# A nanobody against the helix and strand of a BolA protein

This site on a BolA family transcriptional regulator from Pseudomonadota poses a mixed chemical problem. A helix displays arginines, histidines and a tyrosine, while a neighbouring strand offers backbone hydrogen bonds and both oily and charged side chains. A binder has to cover the nonpolar surface without leaving polar groups buried and unpartnered.

Target sequence: MIAAEIEARLRAELAPLALAIRDDSAQHAGHAGAREGGHFHVAVVSDRFTGLQRLARHRLVYHCLSDLMQRGIHALTIDARTPGESASGQA

Starting nanobody sequence: EVQLVESGGGLVQPGGSLRLSCAASGFTFSSFLMSWVRQAPGKGLEWIGRIWSDGDTEYNPSLESLVTISRDNSKNTLYLQMNSLRAEDTATYYCARISFIESGDFATISRPVWGQGTTVTVSS

Folding the sequences together gives this model.
């Protein structure tokens, strides 16, 4: 549910060439199986990051998700790359 | 112990102005991203804005003309100035410390530390 909203927001704001969202909540909740919402890893490849230093890219992604941070995102890891970085690093 | 204590709430008339304060302790205030959030009675949380450690601000577009966030790092205090208040601005206002940490190629944002809130009532 929240992962779909994250995806929709990032697609609308960043027009990514590649986007992967992983819900890590179960991995951090231990082996008891209880689901805690809010642990997500997002990997975004977008031309919008061209010319931006890493901090600026991370702030941009975080800004895109501002209202969602209050609605069930407990922790977020951001990987933001340009298409050139993804292609040269064997994406 | 990390603590955030909001103050400055109260009753204000429509069209009025109010400045809220958030006193921080137990951490290096100047190094952290800080945020304001509000919750109207019976409603969900609404993000107001944030201020980065370097002073850059970002606001909810629907509130941008009504609010100003500032910080005084020498006093470990975050501020929210609100102008032209309306009845729909009645809410409990919370400050939050956001852990925004860059490590290697990634940024990680973890669970905020929240204050207890201060209540603003806009009524004639």
């Amino acid at each position: 549910m929240i992962a779909a909203e994250i995806e929709a927001r990032l697609r609308a704001e960043l027009a990514p060439l590649a986007l992967a969202i992983r819900d890590d909540s179960a991995q951090h909740a231990g082996h008891a199986g209880a689901r805690e919402g809010g642990h997500f890893h997002v990997a975004v490849v977008s031309d919008r990051f061209t010319g931006l230093q890493r901090l600026a890219r991370h702030r941009l992604v975080y800004h895109c998700l501002s209202d969602l941070m209050q609605r069930g995102i407990h922790a977020l890891t951001i990987d933001a790359r340009t298409p050139g970085e993804s292609a040269s690093g064997q994406a | 112990e990390v603590q955030l204590v909001e103050s400055g709430g109260g009753l204000v008339q429509p069209g009025g102005s109010l400045r809220l304060s958030c006193a921080a302790s137990g951490f290096t205030f100047s190094s952290f991203l800080m945020s304001w959030v509000r919750q109207a009675p019976g409603k969900g949380l609404e993000w107001i804005g944030r201020i980065w450690s370097d002073g850059d601000t970002e606001y909810n577009p629907s509130l941008e003309s009504l609010v100003t966030i500032s910080r005084d790092n020498s006093k470990n205090t975050l501020y929210l100035q609100m102008n032209s208040l309306r009845a729909e601005d009645t809410a409990t206002y919370y400050c939050a410390r956001i852990s925004f940490i860059e490590s290697g190629d990634f940024a990680t944002i973890s669970r905020p530390v929240w204050g207890q809130g201060t209540t603003v009532t806009v009524s004639s």

However plausible they seem, the structures and binding effects described here are computed, not measured. Residues are numbered sequentially along each chain, not by an antibody convention. Each mutant is compared with the template, the best design up to that point.

## CDR3 against the helix and strand

A107H is predicted to bind far worse than the starting template. In the binder's third variable loop, CDR3, Ala107 rests against the target's His58 while its backbone hydrogen-bonds to that of the target's Ile78. The mutant cannot be placed reliably, perhaps because a ring does not fit where the two backbones meet.

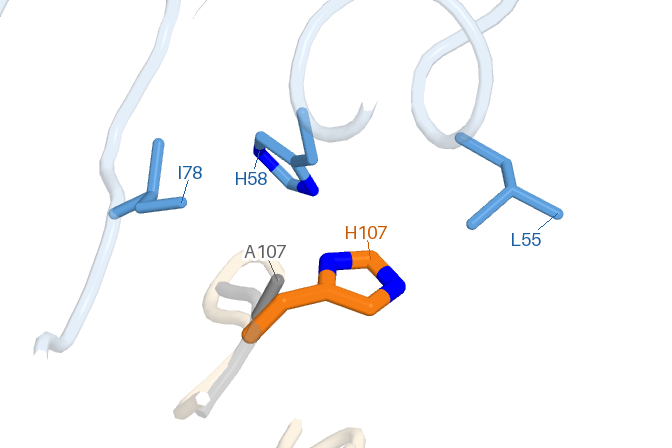
A107H, with the old side chain in gray, the new one in orange, and target residues Leu55, His58 and Ile78 in blue. In every panel, a dashed line is a polar contact in that particular model; some don't hold up in repeat predictions, and the text doesn't count them.

With I98Y, the modelled interface deteriorates sharply. Ile98 of CDR3 only grazes the target's Tyr62. A tyrosine may crowd that neighbour or disturb the loop, but there is no trustworthy complex in which to check.

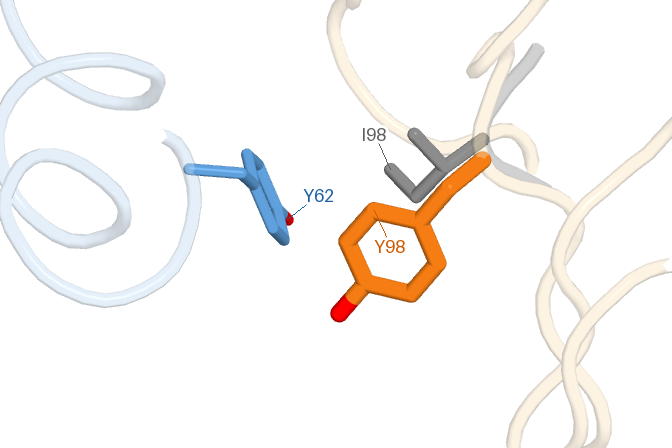
I98Y beside the target's Tyr62.

F100Y/A107V brings a large predicted loss. The binder's Phe100 lies against the target's His58 and Tyr62, so these replacements add a hydroxyl and a branched side chain around the same histidine. The binding mode becomes uncertain, and neither replacement can be blamed individually.

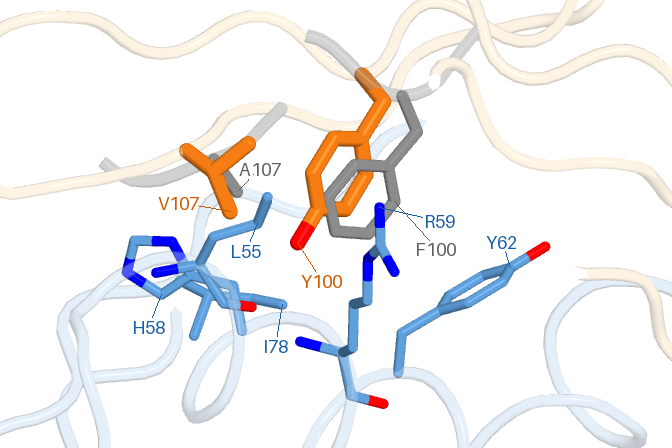
F100Y/A107V among target residues Leu55, His58, Arg59, Tyr62 and Ile78.

A107L is expected to hurt badly. Leucine is nonpolar like alanine, yet the contacts with the target's His58 and Ile78 give way to no dependable arrangement. This suggests that size matters here regardless of polarity.

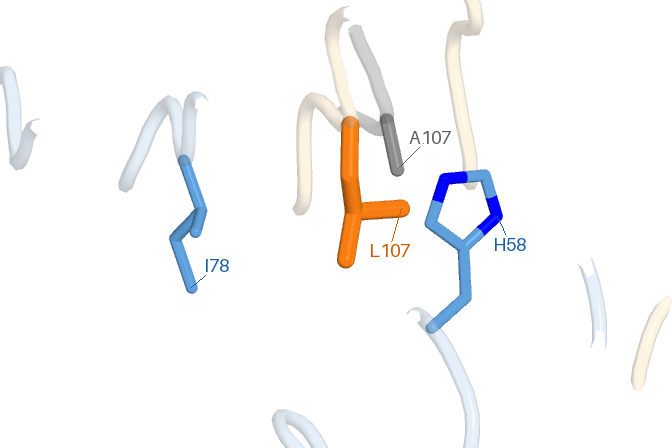
A107L with the target's His58 and Ile78.

## The loops across the site

R111Q leaves predicted binding about the same, and the template stays. Arg111 of CDR3 leans on the target's His74 and hydrogen-bonds to it, including backbone to backbone. Glutamine still touches that histidine and bonds to the target backbone at Ile73 and His74, apparently an even exchange.

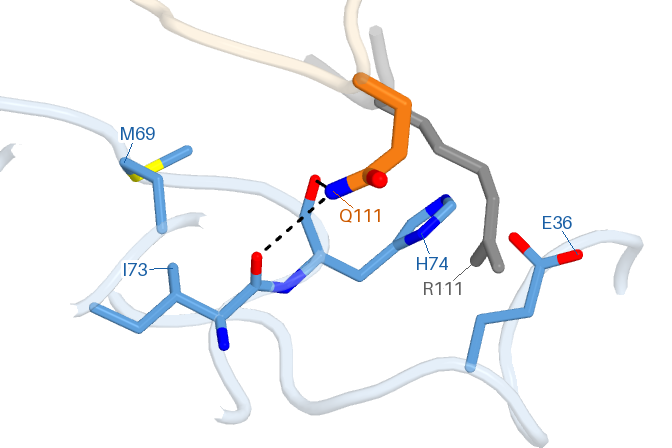
R111Q near target residues Glu36, Met69, Ile73 and His74.

D54G is predicted to bind worse. Asp54, in the binder's CDR2 loop, forms a salt bridge with the target's Arg59, whereas glycine makes no lasting contact. The missing charge pair is the likely cost, although distant contacts with the target's Ser66 and His74 also lapse and a hydrogen bond to its Thr77 appears.

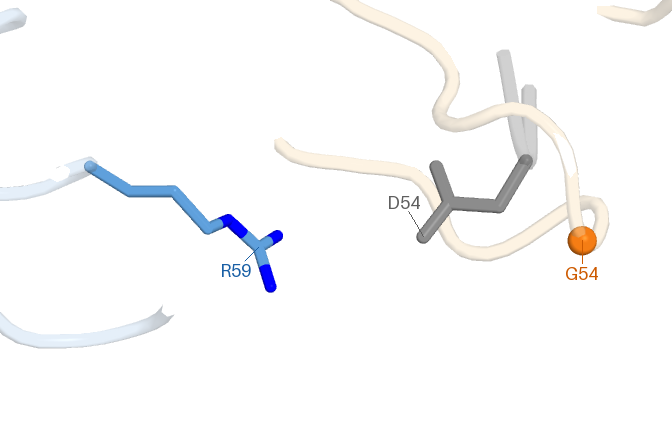
D54G beside the target's Arg59.

For F106I/A107I, the predicted loss is large. The binder's Phe106 covers Thr77 and Asp79 on the target strand, next to where Ala107 pairs with it. Adjacent isoleucines may obstruct this close approach, but no convincing complex emerges and their effects cannot be separated.

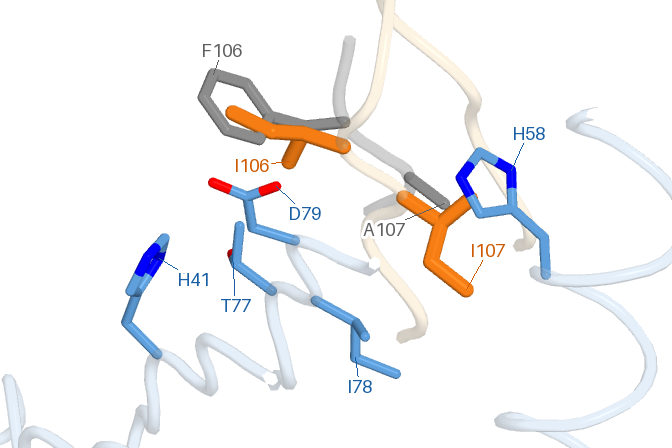
F106I/A107I with target residues His41, His58, Thr77, Ile78 and Asp79.

A107S makes the modelled interface deteriorate severely. Serine adds only a hydroxyl to alanine, yet the binder no longer has a well-defined position. The space by the target's His58 and Ile78 seems too tight even for this, and burying an unpartnered hydroxyl would carry a further cost.

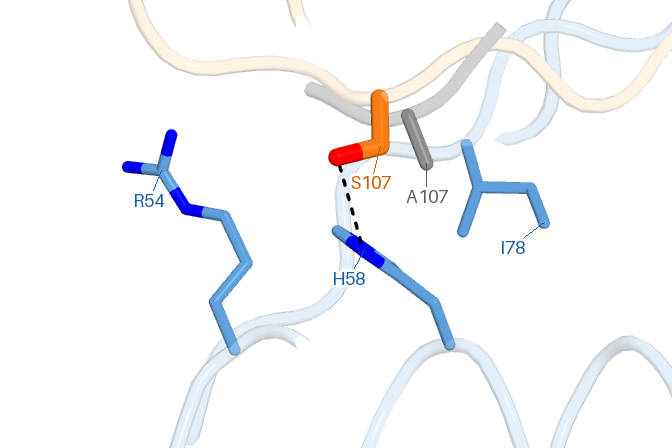
A107S near the target's Arg54, His58 and Ile78.

W52Y/A107I is predicted to bind much worse. Trp52 of CDR2 spans the target's Arg59 and Tyr62, and the mutant's contacts are too uncertain to compare. Earlier results make the larger side chain at binder position 107 a suspect, though the smaller ring at 52 may contribute.

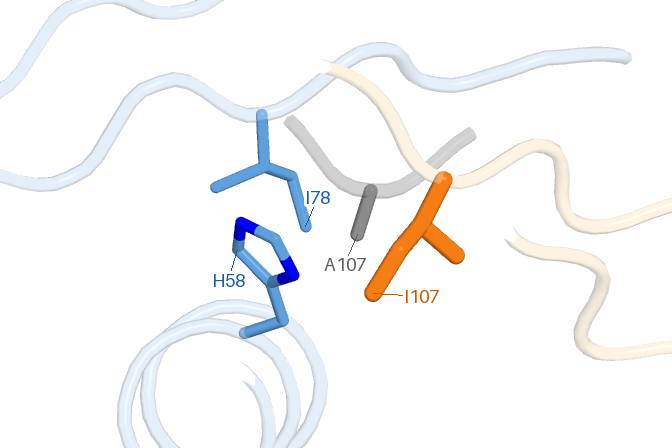
The A107I replacement with the target's His58 and Ile78.

G104W/R111Q is expected to hurt greatly. Gly104 of CDR3 just brushes the target's Arg54, and the mutant yields no credible bound structure. Because R111Q alone is neutral, suspicion falls on the tryptophan, which may clash or prevent a backbone bend that glycine allows.

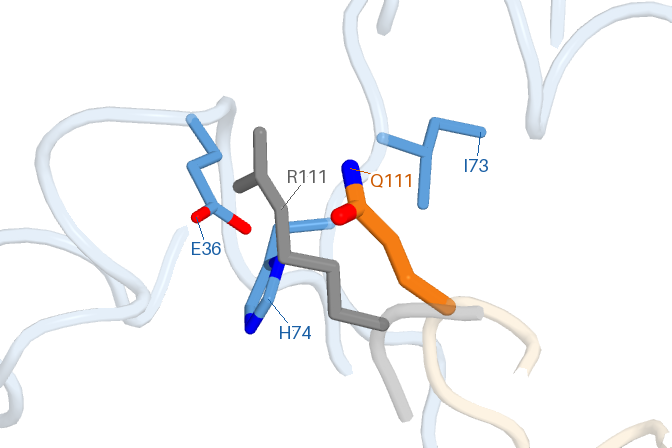
The R111Q replacement with the target's Glu36, Ile73 and His74.

## CDR2 and the target's arginines

W52Q/D54Q gives a steep predicted loss. It removes both the aromatic surface that meets the target's Arg59 and Tyr62 and a negative charge paired with that arginine. Glutamine supplies neither property, which may be why the binder's placement is unresolved.

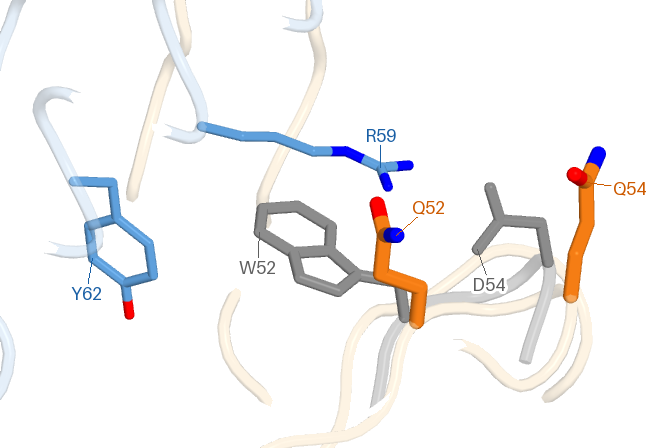
W52Q/D54Q laid onto the template's pose, with the target's Arg59 and Tyr62.

W52Y is predicted to bind worse. Tyrosine keeps the contact with the target's Arg59 but loses the one with Tyr62, and several contacts shift elsewhere. Tryptophan's broader ring probably spans that pair better. The loss is milder than for W52Y/A107I, which supports a separate penalty from the binder's Ile107.

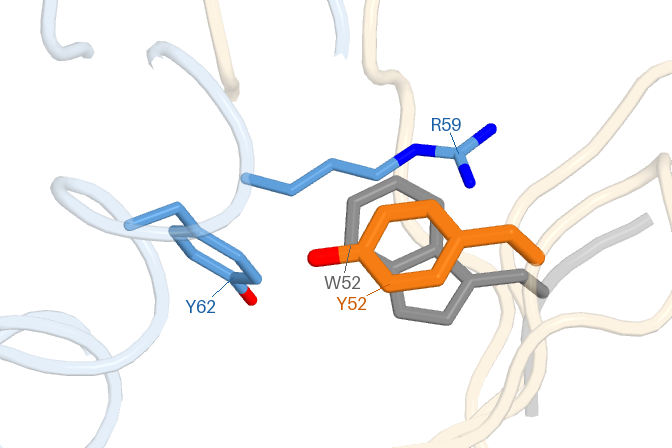
W52Y against the target's Arg59 and Tyr62.

With D54E, the modelled interface improves, and this mutant becomes the template. Both acids form a salt bridge with the target's Arg59, so the contacts alone do not explain the gain. Glutamate's extra methylene may let the charges meet with less strain.

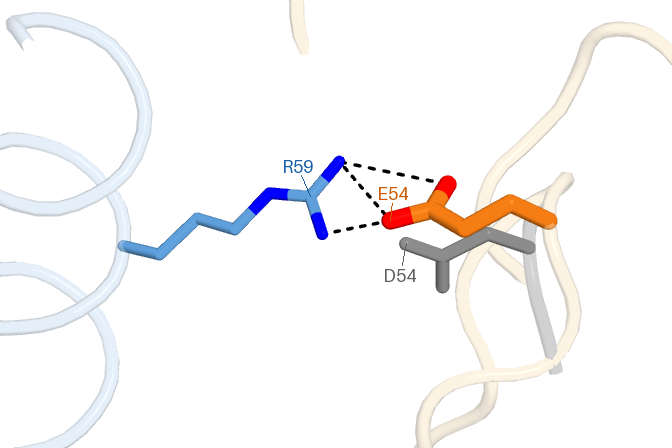
D54E beside the target's Arg59.

E54D/D105T is a predicted loss, so the template keeps Glu54. The binder's Asp54 still pairs with the target's Arg59, and its Asp56 joins in. In CDR3, threonine retains Asp105's backbone hydrogen bond to the target's His58 but gives up salt bridges to Arg54 and Arg81. Undoing the previous gain could explain the result by itself, so the worth of those bridges remains open.

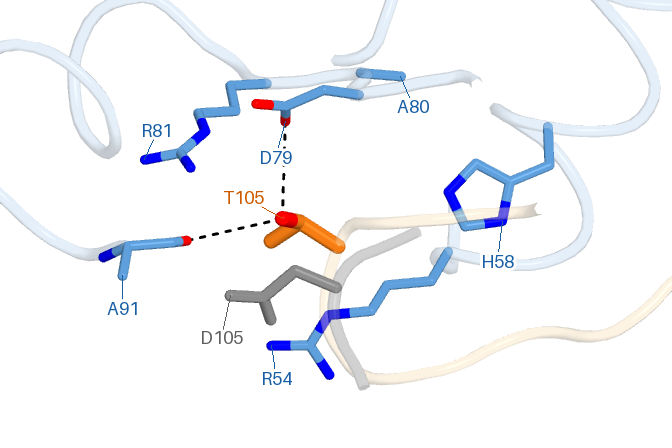
The D105T replacement with target residues including Arg54, His58, Asp79 and Arg81.

## The end of the helix and the face of the strand

R50K/R111Y is predicted to bind better, and both replacements join Glu54 in the template. In CDR2, Lys50 keeps arginine's contact with the target's Tyr62 and its hydrogen bond to Ser66, but drops the bond to His63, which the binder's Glu58 now supplies. Tyr111 leaves the target's His74, hydrogen-bonds to its Tyr62 and Gln70, and lies against its Met69 and Gln70.

A ring tipped with a hydroxyl plausibly suits this partly oily, partly polar patch. Other packing shifts too, with the binder's Ile98 settling against the target's Tyr62. Since the replacements arrive together, neither can claim the gain alone.

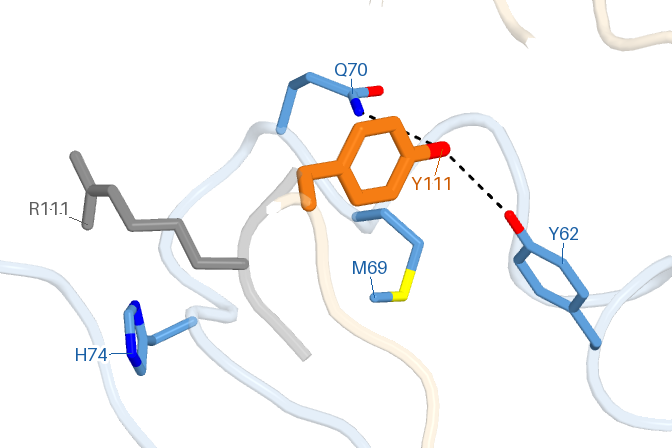
The R111Y replacement among the target's Tyr62, Met69, Gln70 and His74.

F106R makes no appreciable difference to predicted binding and is not carried forward. Arginine keeps phenylalanine's contact with the target's Thr77, touches Ile78, and turns the packing against Asp79 into a salt bridge. The new charge pair may only repay the lost ring contact and the cost of shedding water.

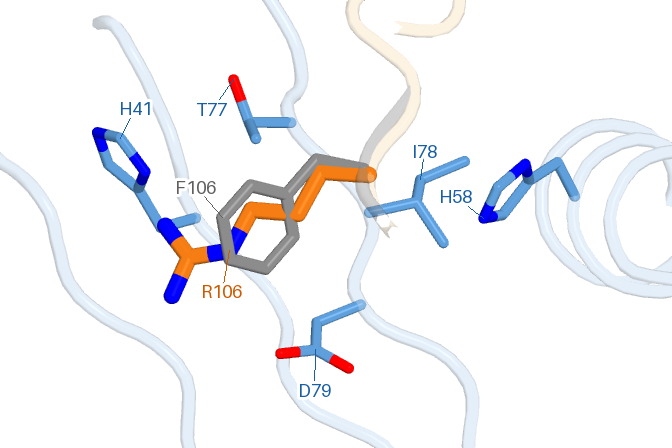
F106R with target residues His41, His58, Thr77, Ile78 and Asp79.

Y111N is expected to hurt, and the template keeps its tyrosine. Asparagine hydrogen-bonds to the target's His74 in place of the contacts with Tyr62, Met69 and Gln70, and the binder's Val37, Ile98 and Phe100 each lose some packing. This suggests that tyrosine's reach and surface matter in this template, without settling what Lys50 adds.

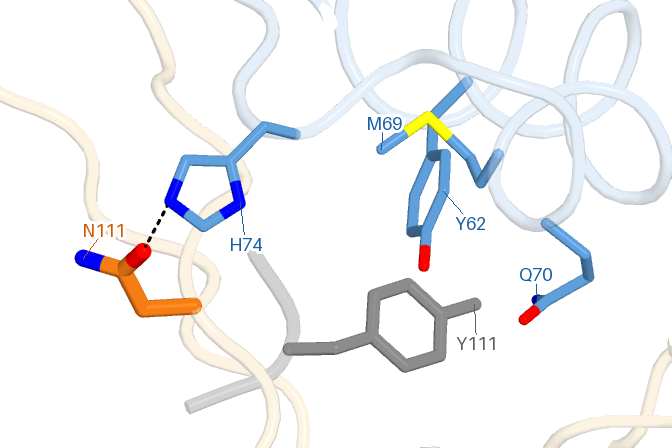
Y111N near the target's Tyr62, Met69, Gln70 and His74.

D105E is predicted to bind about as well as the template, which is retained. Glutamate preserves the backbone hydrogen bond to the target's His58 but loses the salt bridge to its Arg54. That bridge therefore seems to contribute little, as is common for charge pairs exposed to water.

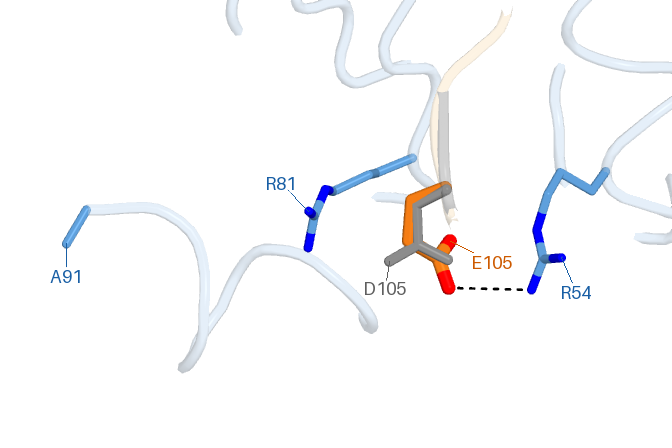
D105E with the target's Arg54, Arg81 and Ala91.

## The whole interface

The best design overall is R50K/D54E/R111Y. It is predicted to bind far better than the starting nanobody, and its interface is modelled with confidence.

Final sequence: EVQLVESGGGLVQPGGSLRLSCAASGFTFSSFLMSWVRQAPGKGLEWIGKIWSEGDTEYNPSLESLVTISRDNSKNTLYLQMNSLRAEDTATYYCARISFIESGDFATISYPVWGQGTTVTVSS

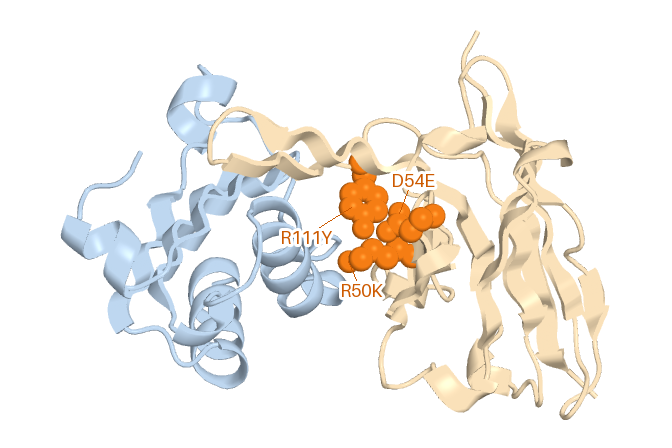
The final complex, with the target in pale blue, the binder in pale orange, and the side chains changed by R50K/D54E/R111Y as orange spheres.

The predictions favor a CDR3 that runs closely along the target strand, with the backbones of the binder's Ala107 and Ile109 bonded to the target's Ile78 and Leu76. Position 107 calls for alanine: histidine, leucine and even serine each bring a large predicted loss, as does every double mutant with valine or isoleucine there. Large aromatic rings are also best avoided at binder position 98 and probably at 104.

Over the target helix, the models favor broad rings and a well-placed acid. The binder's Trp52 covers the target's Arg59 and Tyr62, alongside Phe100, which is never varied alone. At binder position 54, glutamate is preferred to aspartate, and aspartate to glycine. Tyr111, in combination with Lys50, is favored for the patch formed by the target's Tyr62, Met69 and Gln70.

Binder positions 105 and 106 appear more forgiving, accepting glutamate and arginine respectively. One of those replacements loses a salt bridge and the other gains one, yet neither noticeably changes predicted binding, so a charge pair is best judged by where it sits and what it replaces.